Reading the interface of a nanobody against a DUF3293 domain-containing protein

The surface this nanobody covers is mostly one long helix of a DUF3293 domain-containing protein, together with the loop and short strand that follow it and part of an acidic tail. All structures and binding effects here are calculated, and none has been measured.

Target sequence: MSPAEPPPEALRQAFLTTAYGPPGARMRLCPERSRPPSWADRGQSWAIVTAWNPGACRAEHRANLHAHARLLTQVLAARLSPVAARNGTGEWTEEGLLIPGASLKQTLAWTRSFGQEAALWGVGARAALVWRTGRIERGWAVAVTEDPVTESAVAEDEG

Starting nanobody: QVQLVESGGGSVQAGGSLRLSCAASGSTFRKVMMGWFRQAPGKEREGVAALYPYVDLAYYADSVKGRFTVSLDNAKNTVYLQMNSLKPEDTALYYCAAFVAPSGSSGYTRFTVYWGQGTQVTVSA

Here is the predicted structure of the unmutated complex.
Amino acid sequence: MSPAEPPPEALRQAFLTTAYGPPGARMRLCPERSRPPSWADRGQSWAIVTAWNPGACRAEHRANLHAHARLLTQVLAARLSPVAARNGTGEWTEEGLLIPGASLKQTLAWTRSFGQEAALWGVGARAALVWRTGRIERGWAVAVTEDPVTESAVAEDEG
Amino acid sequence: QVQLVESGGGSVQAGGSLRLSCAASGSTFRKVMMGWFRQAPGKEREGVAALYPYVDLAYYADSVKGRFTVSLDNAKNTVYLQMNSLKPEDTALYYCAAFVAPSGSSGYTRFTVYWGQGTQVTVSA
């Protein structure tokens, strides 16, 4: 088996153009440094991980909920304090976690064990797309400052 | 704003049973997750069993499936862990956790984790 095949370019572009993170404080991975997201504290590591839609294929909603539950349980067991993340927009929105304090090793392990193609990891504003193969694409976490938060996750207001 | 108080720990011989309780105060039933974690000396904390009441889903670690049952009493705002067929390797400090949408929070989809102080379970051979 080839250990380090490059990802399909369309899949790679999908990850590079997606907004990640907590609604109202999302980021994109960019080749040039700019204003970082407010949560990207200098010197602090972080990960953005999802358990939804393994293999980049839309999964049944209950399967996604179950996988998210497993991920959340593992993150809490590692004594990290995750923040809810909503990655992407519209019907392609995926629930995930922003995980301050997560190591690169933990991030890669979660990526692989949850069947994800890639996840984000960083330290402060320095960021990387971490592929399940171990390939690292470095860049900068840049705040999404021109993209108003349009969220279906207004479910907190449904009650 | 949420306080979690565990009870029901103690010593039991292998094969025995215990029931842990975790009473939540100041909470609503907009909980994302309530569940149980454990930590043995010299080991990392691990998830044991958790409920996702919103979607009626229960999670169990492989090591406890078939032996442990997590449940929620909505009237008492209390989550339980029924532990049967206990083994010495179940010996640990057991923690209750709640992952909730904070009441009155200003952040969209922000959740907060609350931890109890833990209750000791000791299973002798």

Numbering runs sequentially along each chain, without an antibody scheme. Each mutant is built on, and compared with, the best design so far, which I call the working design.

1. Tyr52 to Asp comes with Arg110 to Tyr. The binder's Tyr52, in CDR2, lies against target Ala69 and Leu72 and hydrogen-bonds to the Ala69 backbone, while Arg110, in CDR3, has no lasting contact. On this prediction, the pair would make binding much weaker. The mutant has no reliable placement on the target. Putting a short, charged side chain on a nonpolar patch is a plausible cause, but the two edits cannot be separated.

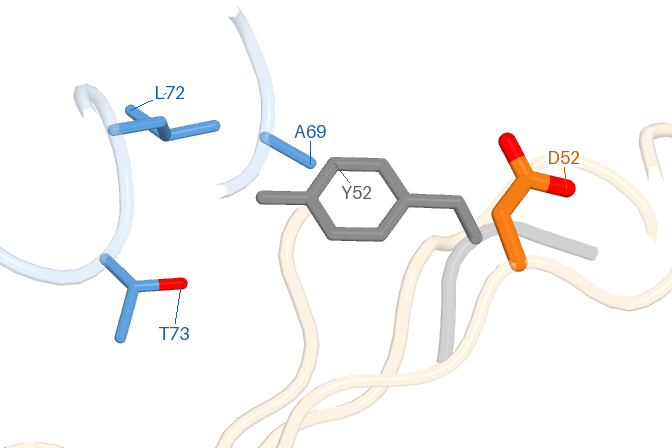
Tyr52 to Asp beside target Ala69, Leu72 and Thr73, with the old side chain gray, the new one orange and target residues blue. Here and below, any dashes link polar atoms that lie close in one sampled model; the text goes by what most predictions agree on, which may be fewer bonds.

2. Ala50 to Phe enlarges a CDR2 residue that makes no regular contact with the target. Following this edit, the modelled complex is far less stable, and its arrangement is uncertain. No lost contact explains this. Perhaps the ring crowds nearby target Thr73 or the binder's own side chains.

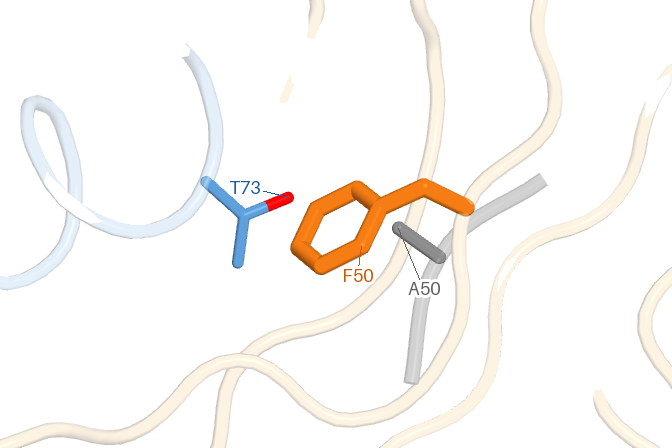
Ala50 to Phe near target Thr73.

3. Leu57 to Val shortens a CDR2 side chain resting on target Leu65 and His66. With this edit, the binder may well bind more avidly, according to the prediction. Valine keeps both partners, so the gain may come from a neater fit or from its branch near the backbone, which limits movement. This mutant becomes the working design.

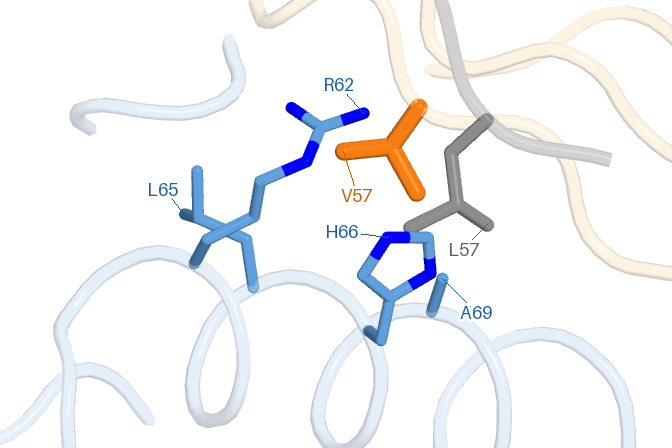
Leu57 to Val among target Arg62, Leu65, His66 and Ala69.

4. Thr28 to Leu changes a CDR1 residue that only grazes Glu158 and Gly159 at the target's tip. The edit is predicted to leave binding about the same. Leucine finds no lasting partner, so its extra nonpolar surface probably goes unused. Thr28 stays.

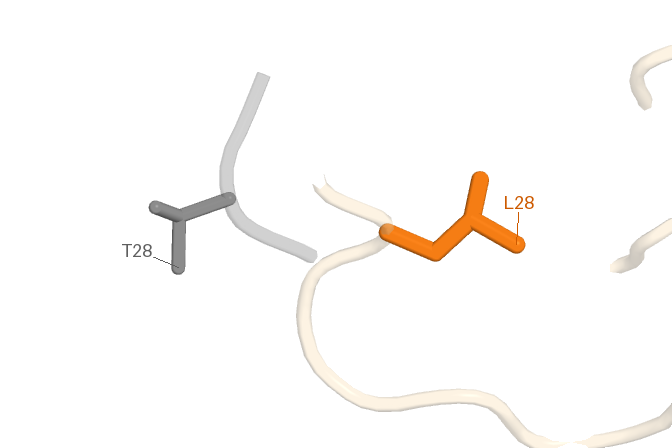
Thr28 to Leu, with the old binder overlaid on the new pose and no target residue close enough to draw.

5. Tyr59 to Arg comes with Phe111 to Met. Tyr59, in CDR2, covers target Arg70 and Thr73, and Phe111, in CDR3, meets target Ala84. Following these edits, the computed complex is much less stable, with no dependable binding orientation. The new arginine could be repelled by Arg70, and two flat rings give way to flexible chains. Either edit, or both, could be responsible.

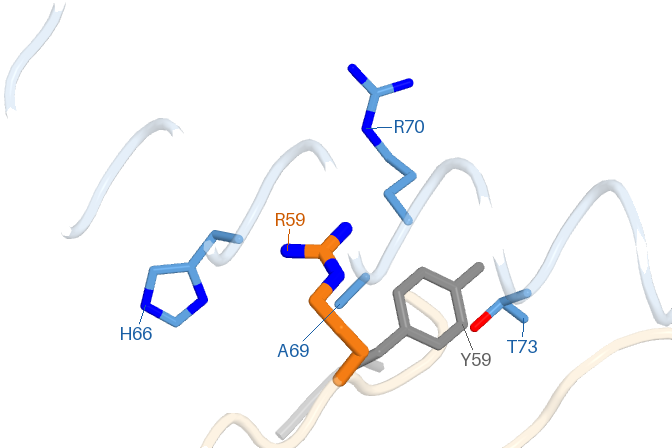
Tyr59 to Arg near target His66, Ala69, Arg70 and Thr73.

6. Arg110 to Glu and Val113 to Tyr both fall in CDR3. Arg110 now brushes target Val83, and Val113 sits on target Leu76. With this pair, the binder is expected to bind far less avidly, and no convincing complex emerges. Tyrosine may be too bulky for the space beside Leu76, though the charge reversal at 110 could also matter.

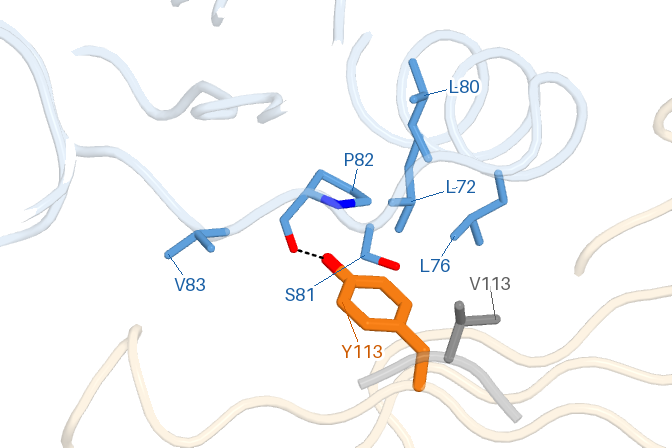
Val113 to Tyr near target Leu72, Leu76, Leu80 and Pro82.

7. Tyr52 to Asn is made alone. In the working design, the tyrosine touches target Ala69 and Leu72 and hydrogen-bonds to Thr73 and the Ala69 backbone. On this prediction, the edit would weaken binding greatly, leaving the binder's position unresolved. Asparagine is neutral, so charge is not needed to spoil this site. It can form hydrogen bonds, but likely lacks the reach and broad face of the ring.

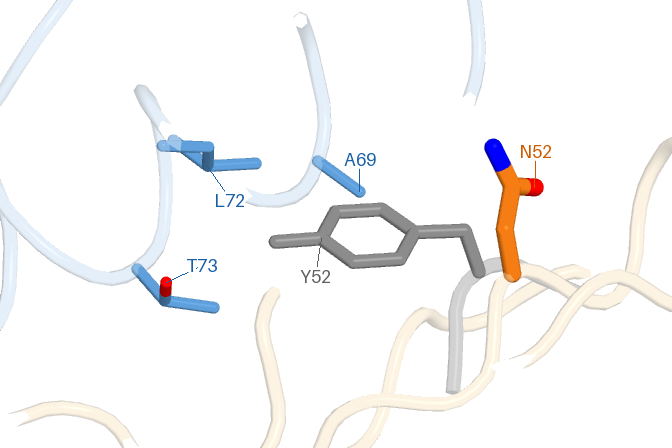
Tyr52 to Asn beside target Ala69, Leu72 and Thr73.

8. Tyr52 to Ser comes with Val55 to Pro. Tyr52 has the contacts just described, and Val55, also in CDR2, leans on target Leu65. Following the pair, the predicted complex is far less stable and has no trustworthy geometry. This fits the other small polar replacements at 52, although proline may also distort the loop.

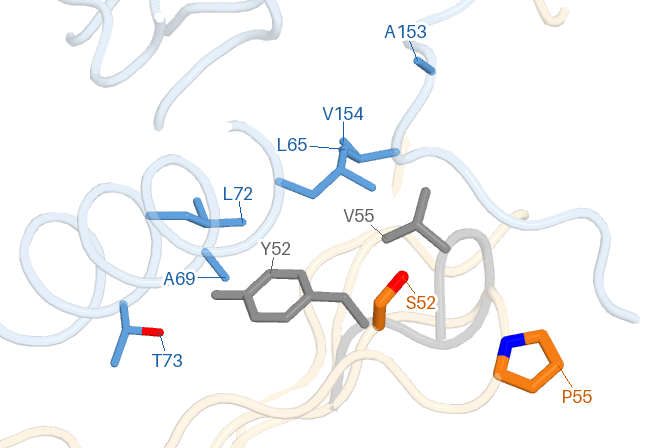
Tyr52 to Ser and Val55 to Pro, overlaid on the earlier design's pose near target Leu65, Ala69, Leu72 and Thr73.

9. Val57 to Ile comes with Phe99 to Leu. Val57 touches target Leu65 and His66, while Phe99, in CDR3, touches target Leu72, Leu76 and Pro82. With these edits, the model suggests a more avid binder. Ile57 keeps its partners, and Leu99 keeps both leucines but leaves Pro82. Elsewhere, binder Tyr52 gains a hydrogen bond to the Thr73 backbone, the Val55 backbone bonds to target Arg62, and binder Thr109 pairs backbone to backbone with target Ala84. Isoleucine retains valine's branching, and the smaller Leu99 may let the binder settle closer, but neither can be credited alone. Both enter the working design.

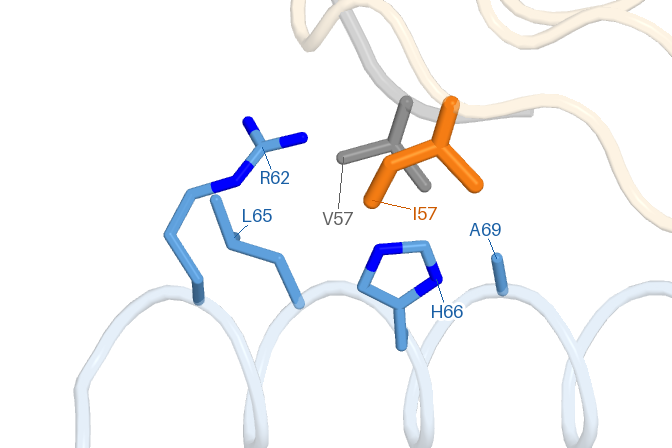
Val57 to Ile among target Arg62, Leu65, His66 and Ala69.

10. Tyr59 to Phe removes the hydroxyl from the binder's ring over target Arg70 and Thr73. The calculation says this would make binding essentially no different. Phenylalanine covers the same two residues, which suggests the ring does the work. The working design keeps tyrosine.

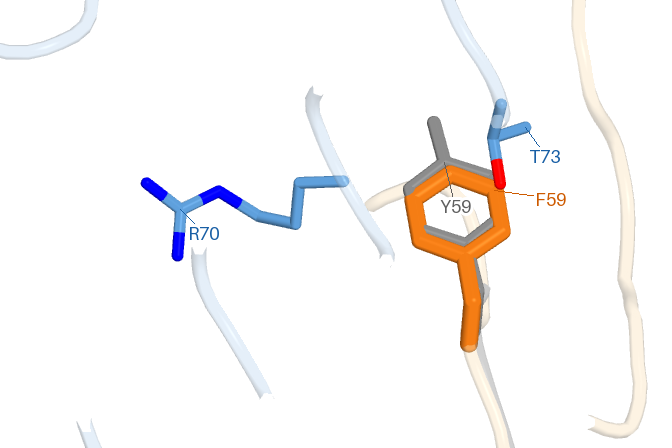
Tyr59 to Phe beside target Arg70 and Thr73.

11. Gly107 to Pro stiffens CDR3 where it just skims target Pro23 and Val149. Following this edit, the modelled complex is about equally stable. Proline makes no lasting contact, and neighboring Tyr108 loses its hold on target Pro22, Ala25 and Val83. Those contacts may be worth little, or a stiffer loop may offset their loss. The edit is not kept.

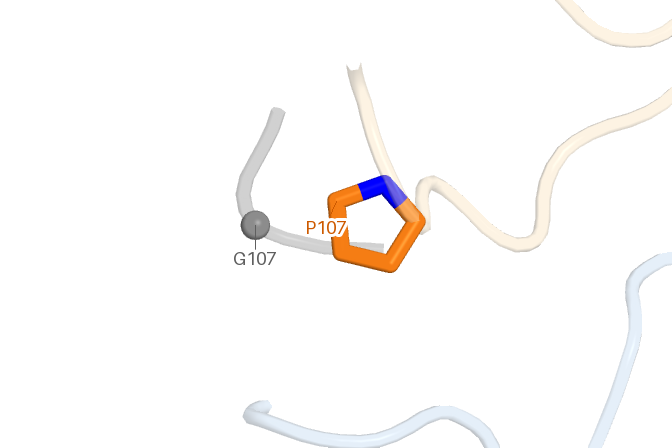
Gly107 to Pro, with the old binder overlaid on the new pose and no target residue within drawing range.

12. Phe111 to Trp and Val113 to Leu enlarge two CDR3 residues, the first on target Pro82 and Ala84, the second on target Leu76. With both, the binder is predicted to bind much as before. Trp111 additionally reaches target Leu72, Val83 and Leu97, while Leu113 stays on Leu76, joined by binder Met33. However, the backbone bond between Thr109 and Ala84 disappears, possibly cancelling the extra packing. Neither edit is adopted.

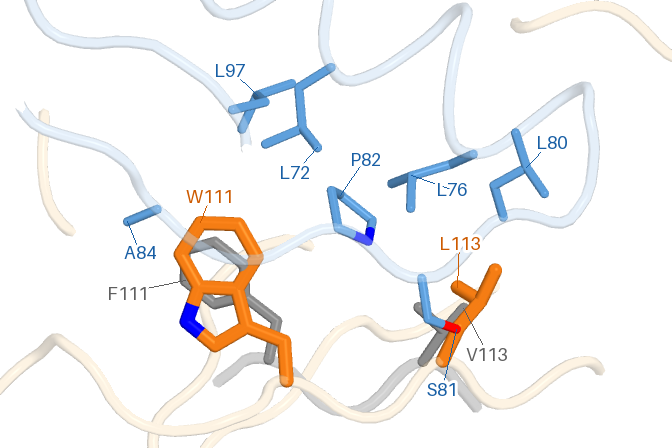
Phe111 to Trp and Val113 to Leu near target Leu72, Leu76, Pro82, Ala84 and Leu97.

13. Arg110 to Thr shortens a binder side chain that now rests on target Val83. On this prediction, the edit would make no real difference to binding. Threonine loses that contact, so both the contact and the positive charge look dispensable. That hints that simply losing arginine was not the trouble in mutants 1 and 6. Arg110 remains.

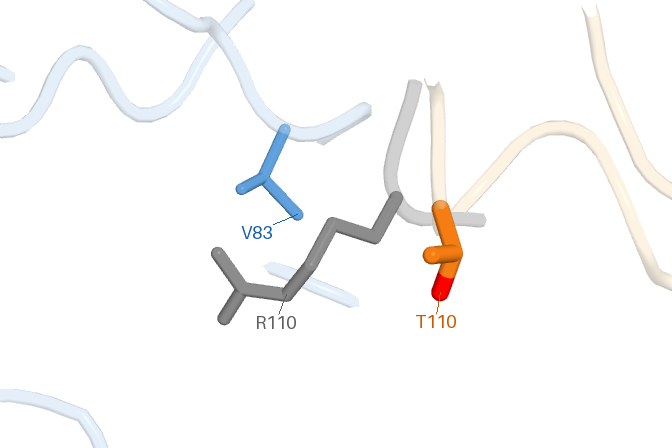
Arg110 to Thr beside target Val83.

14. Gly107 to Arg comes with Arg110 to Pro. The glycine skims target Pro23 and Val149, and the arginine lies on target Val83. Following these edits, the complex is computed to be roughly as stable. Arg107 only grazes target Pro22 and Pro23, while Pro110 meets Ser81 and Val83. Binder Phe111 gains a backbone bond with Pro82, but Thr109 loses its bond with Ala84, and Tyr108 leaves Val83. This looks like an even trade, and the working design is unchanged.

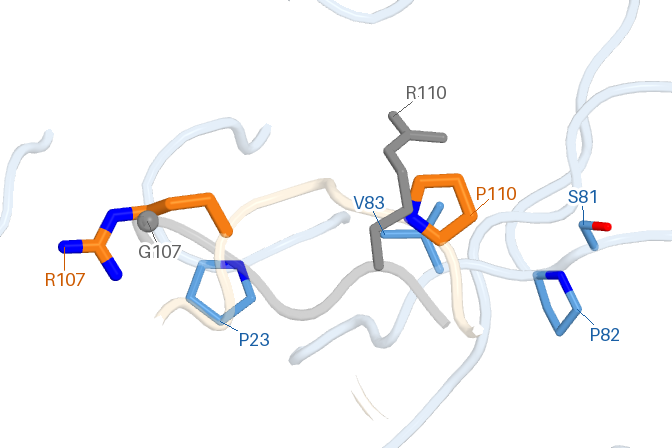
Arg110 to Pro and Gly107 to Arg near target Pro23, Ser81, Pro82 and Val83.

15. Arg30 to Ser trims a CDR1 residue that now lies against target Asp157. With this edit, the binder is expected to bind about as avidly as before. Serine has no regular partner, and the binder shifts on the target. Despite the opposite charges, the old contact seems to add little, perhaps because the tail is mobile and exposed to water. Arg30 stays.

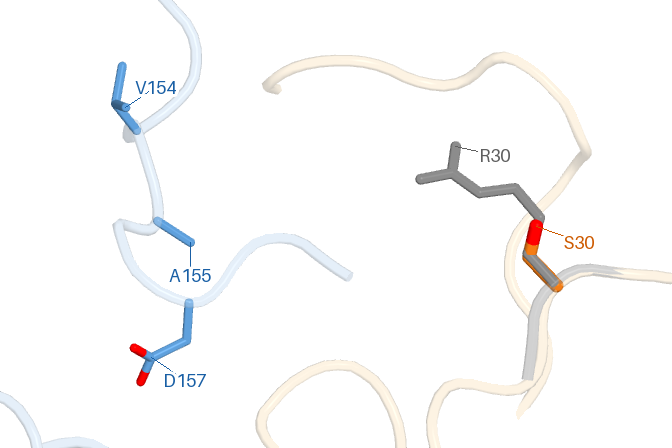
Arg30 to Ser near target Val154, Ala155 and Asp157.

16. Tyr108 to Met replaces a CDR3 ring touching target Pro22, Ala25 and Val83. Predicted binding is much the same. Methionine keeps these partners and also reaches target Trp39, so this patch apparently accepts a flexible nonpolar chain as readily as a ring. The edit is not carried forward.

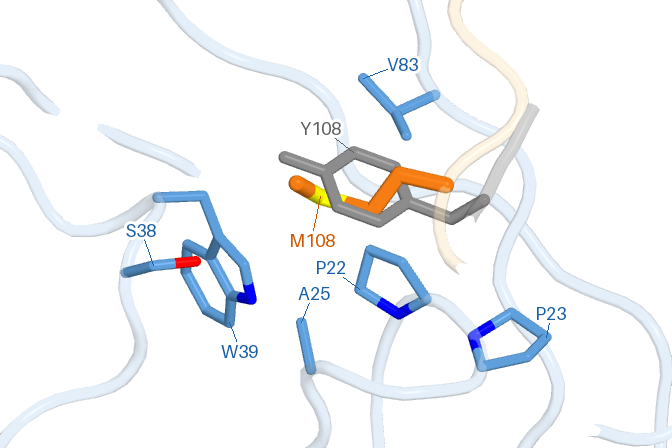
Tyr108 to Met among target Pro22, Ala25, Trp39 and Val83.

The best design overall is mutant 9, which differs from the start by Leu57 to Ile and Phe99 to Leu. Its interface is modelled with confidence, and its predicted binding is far stronger than the starting nanobody's.

Final nanobody: QVQLVESGGGSVQAGGSLRLSCAASGSTFRKVMMGWFRQAPGKEREGVAALYPYVDIAYYADSVKGRFTVSLDNAKNTVYLQMNSLKPEDTALYYCAALVAPSGSSGYTRFTVYWGQGTQVTVSA

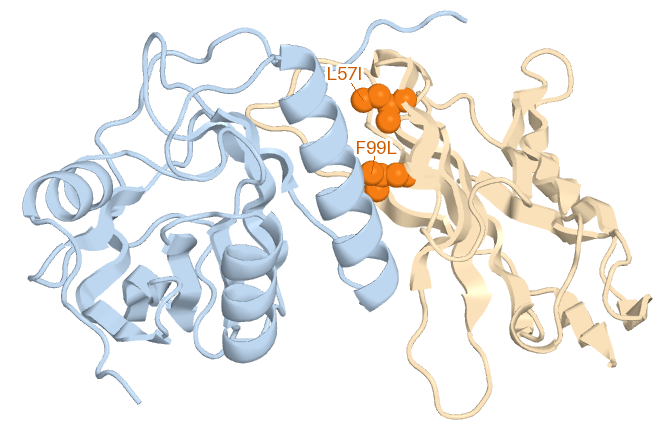
The final complex, with the target pale blue, the binder pale orange and the side chains that differ from the start as orange spheres.

For this target, the predictions favor close, largely nonpolar coverage of the helix from Leu65 to Ala77. On the binder, that means Tyr52 for both packing and hydrogen bonds, valine or isoleucine at 57, and an aromatic ring at 59. Leu99, introduced together with Ile57, suits target Leu72 and Leu76. An aromatic at 111 and a modest aliphatic residue at 113 fit the region around target Pro82 and Leu76. Framework Phe37 and Trp115 also cover Leu76, though neither is varied here.

The predictions disfavor small polar residues at 52 and a bulky ring at 50. Arg59 and Tyr113 are also suspect, but appear only in paired edits. Positions 28, 30, 107, 108 and 110 tolerate some substitutions without gain, so the modelled benefit lies in the fit along the helix more than in extra contacts around its edge.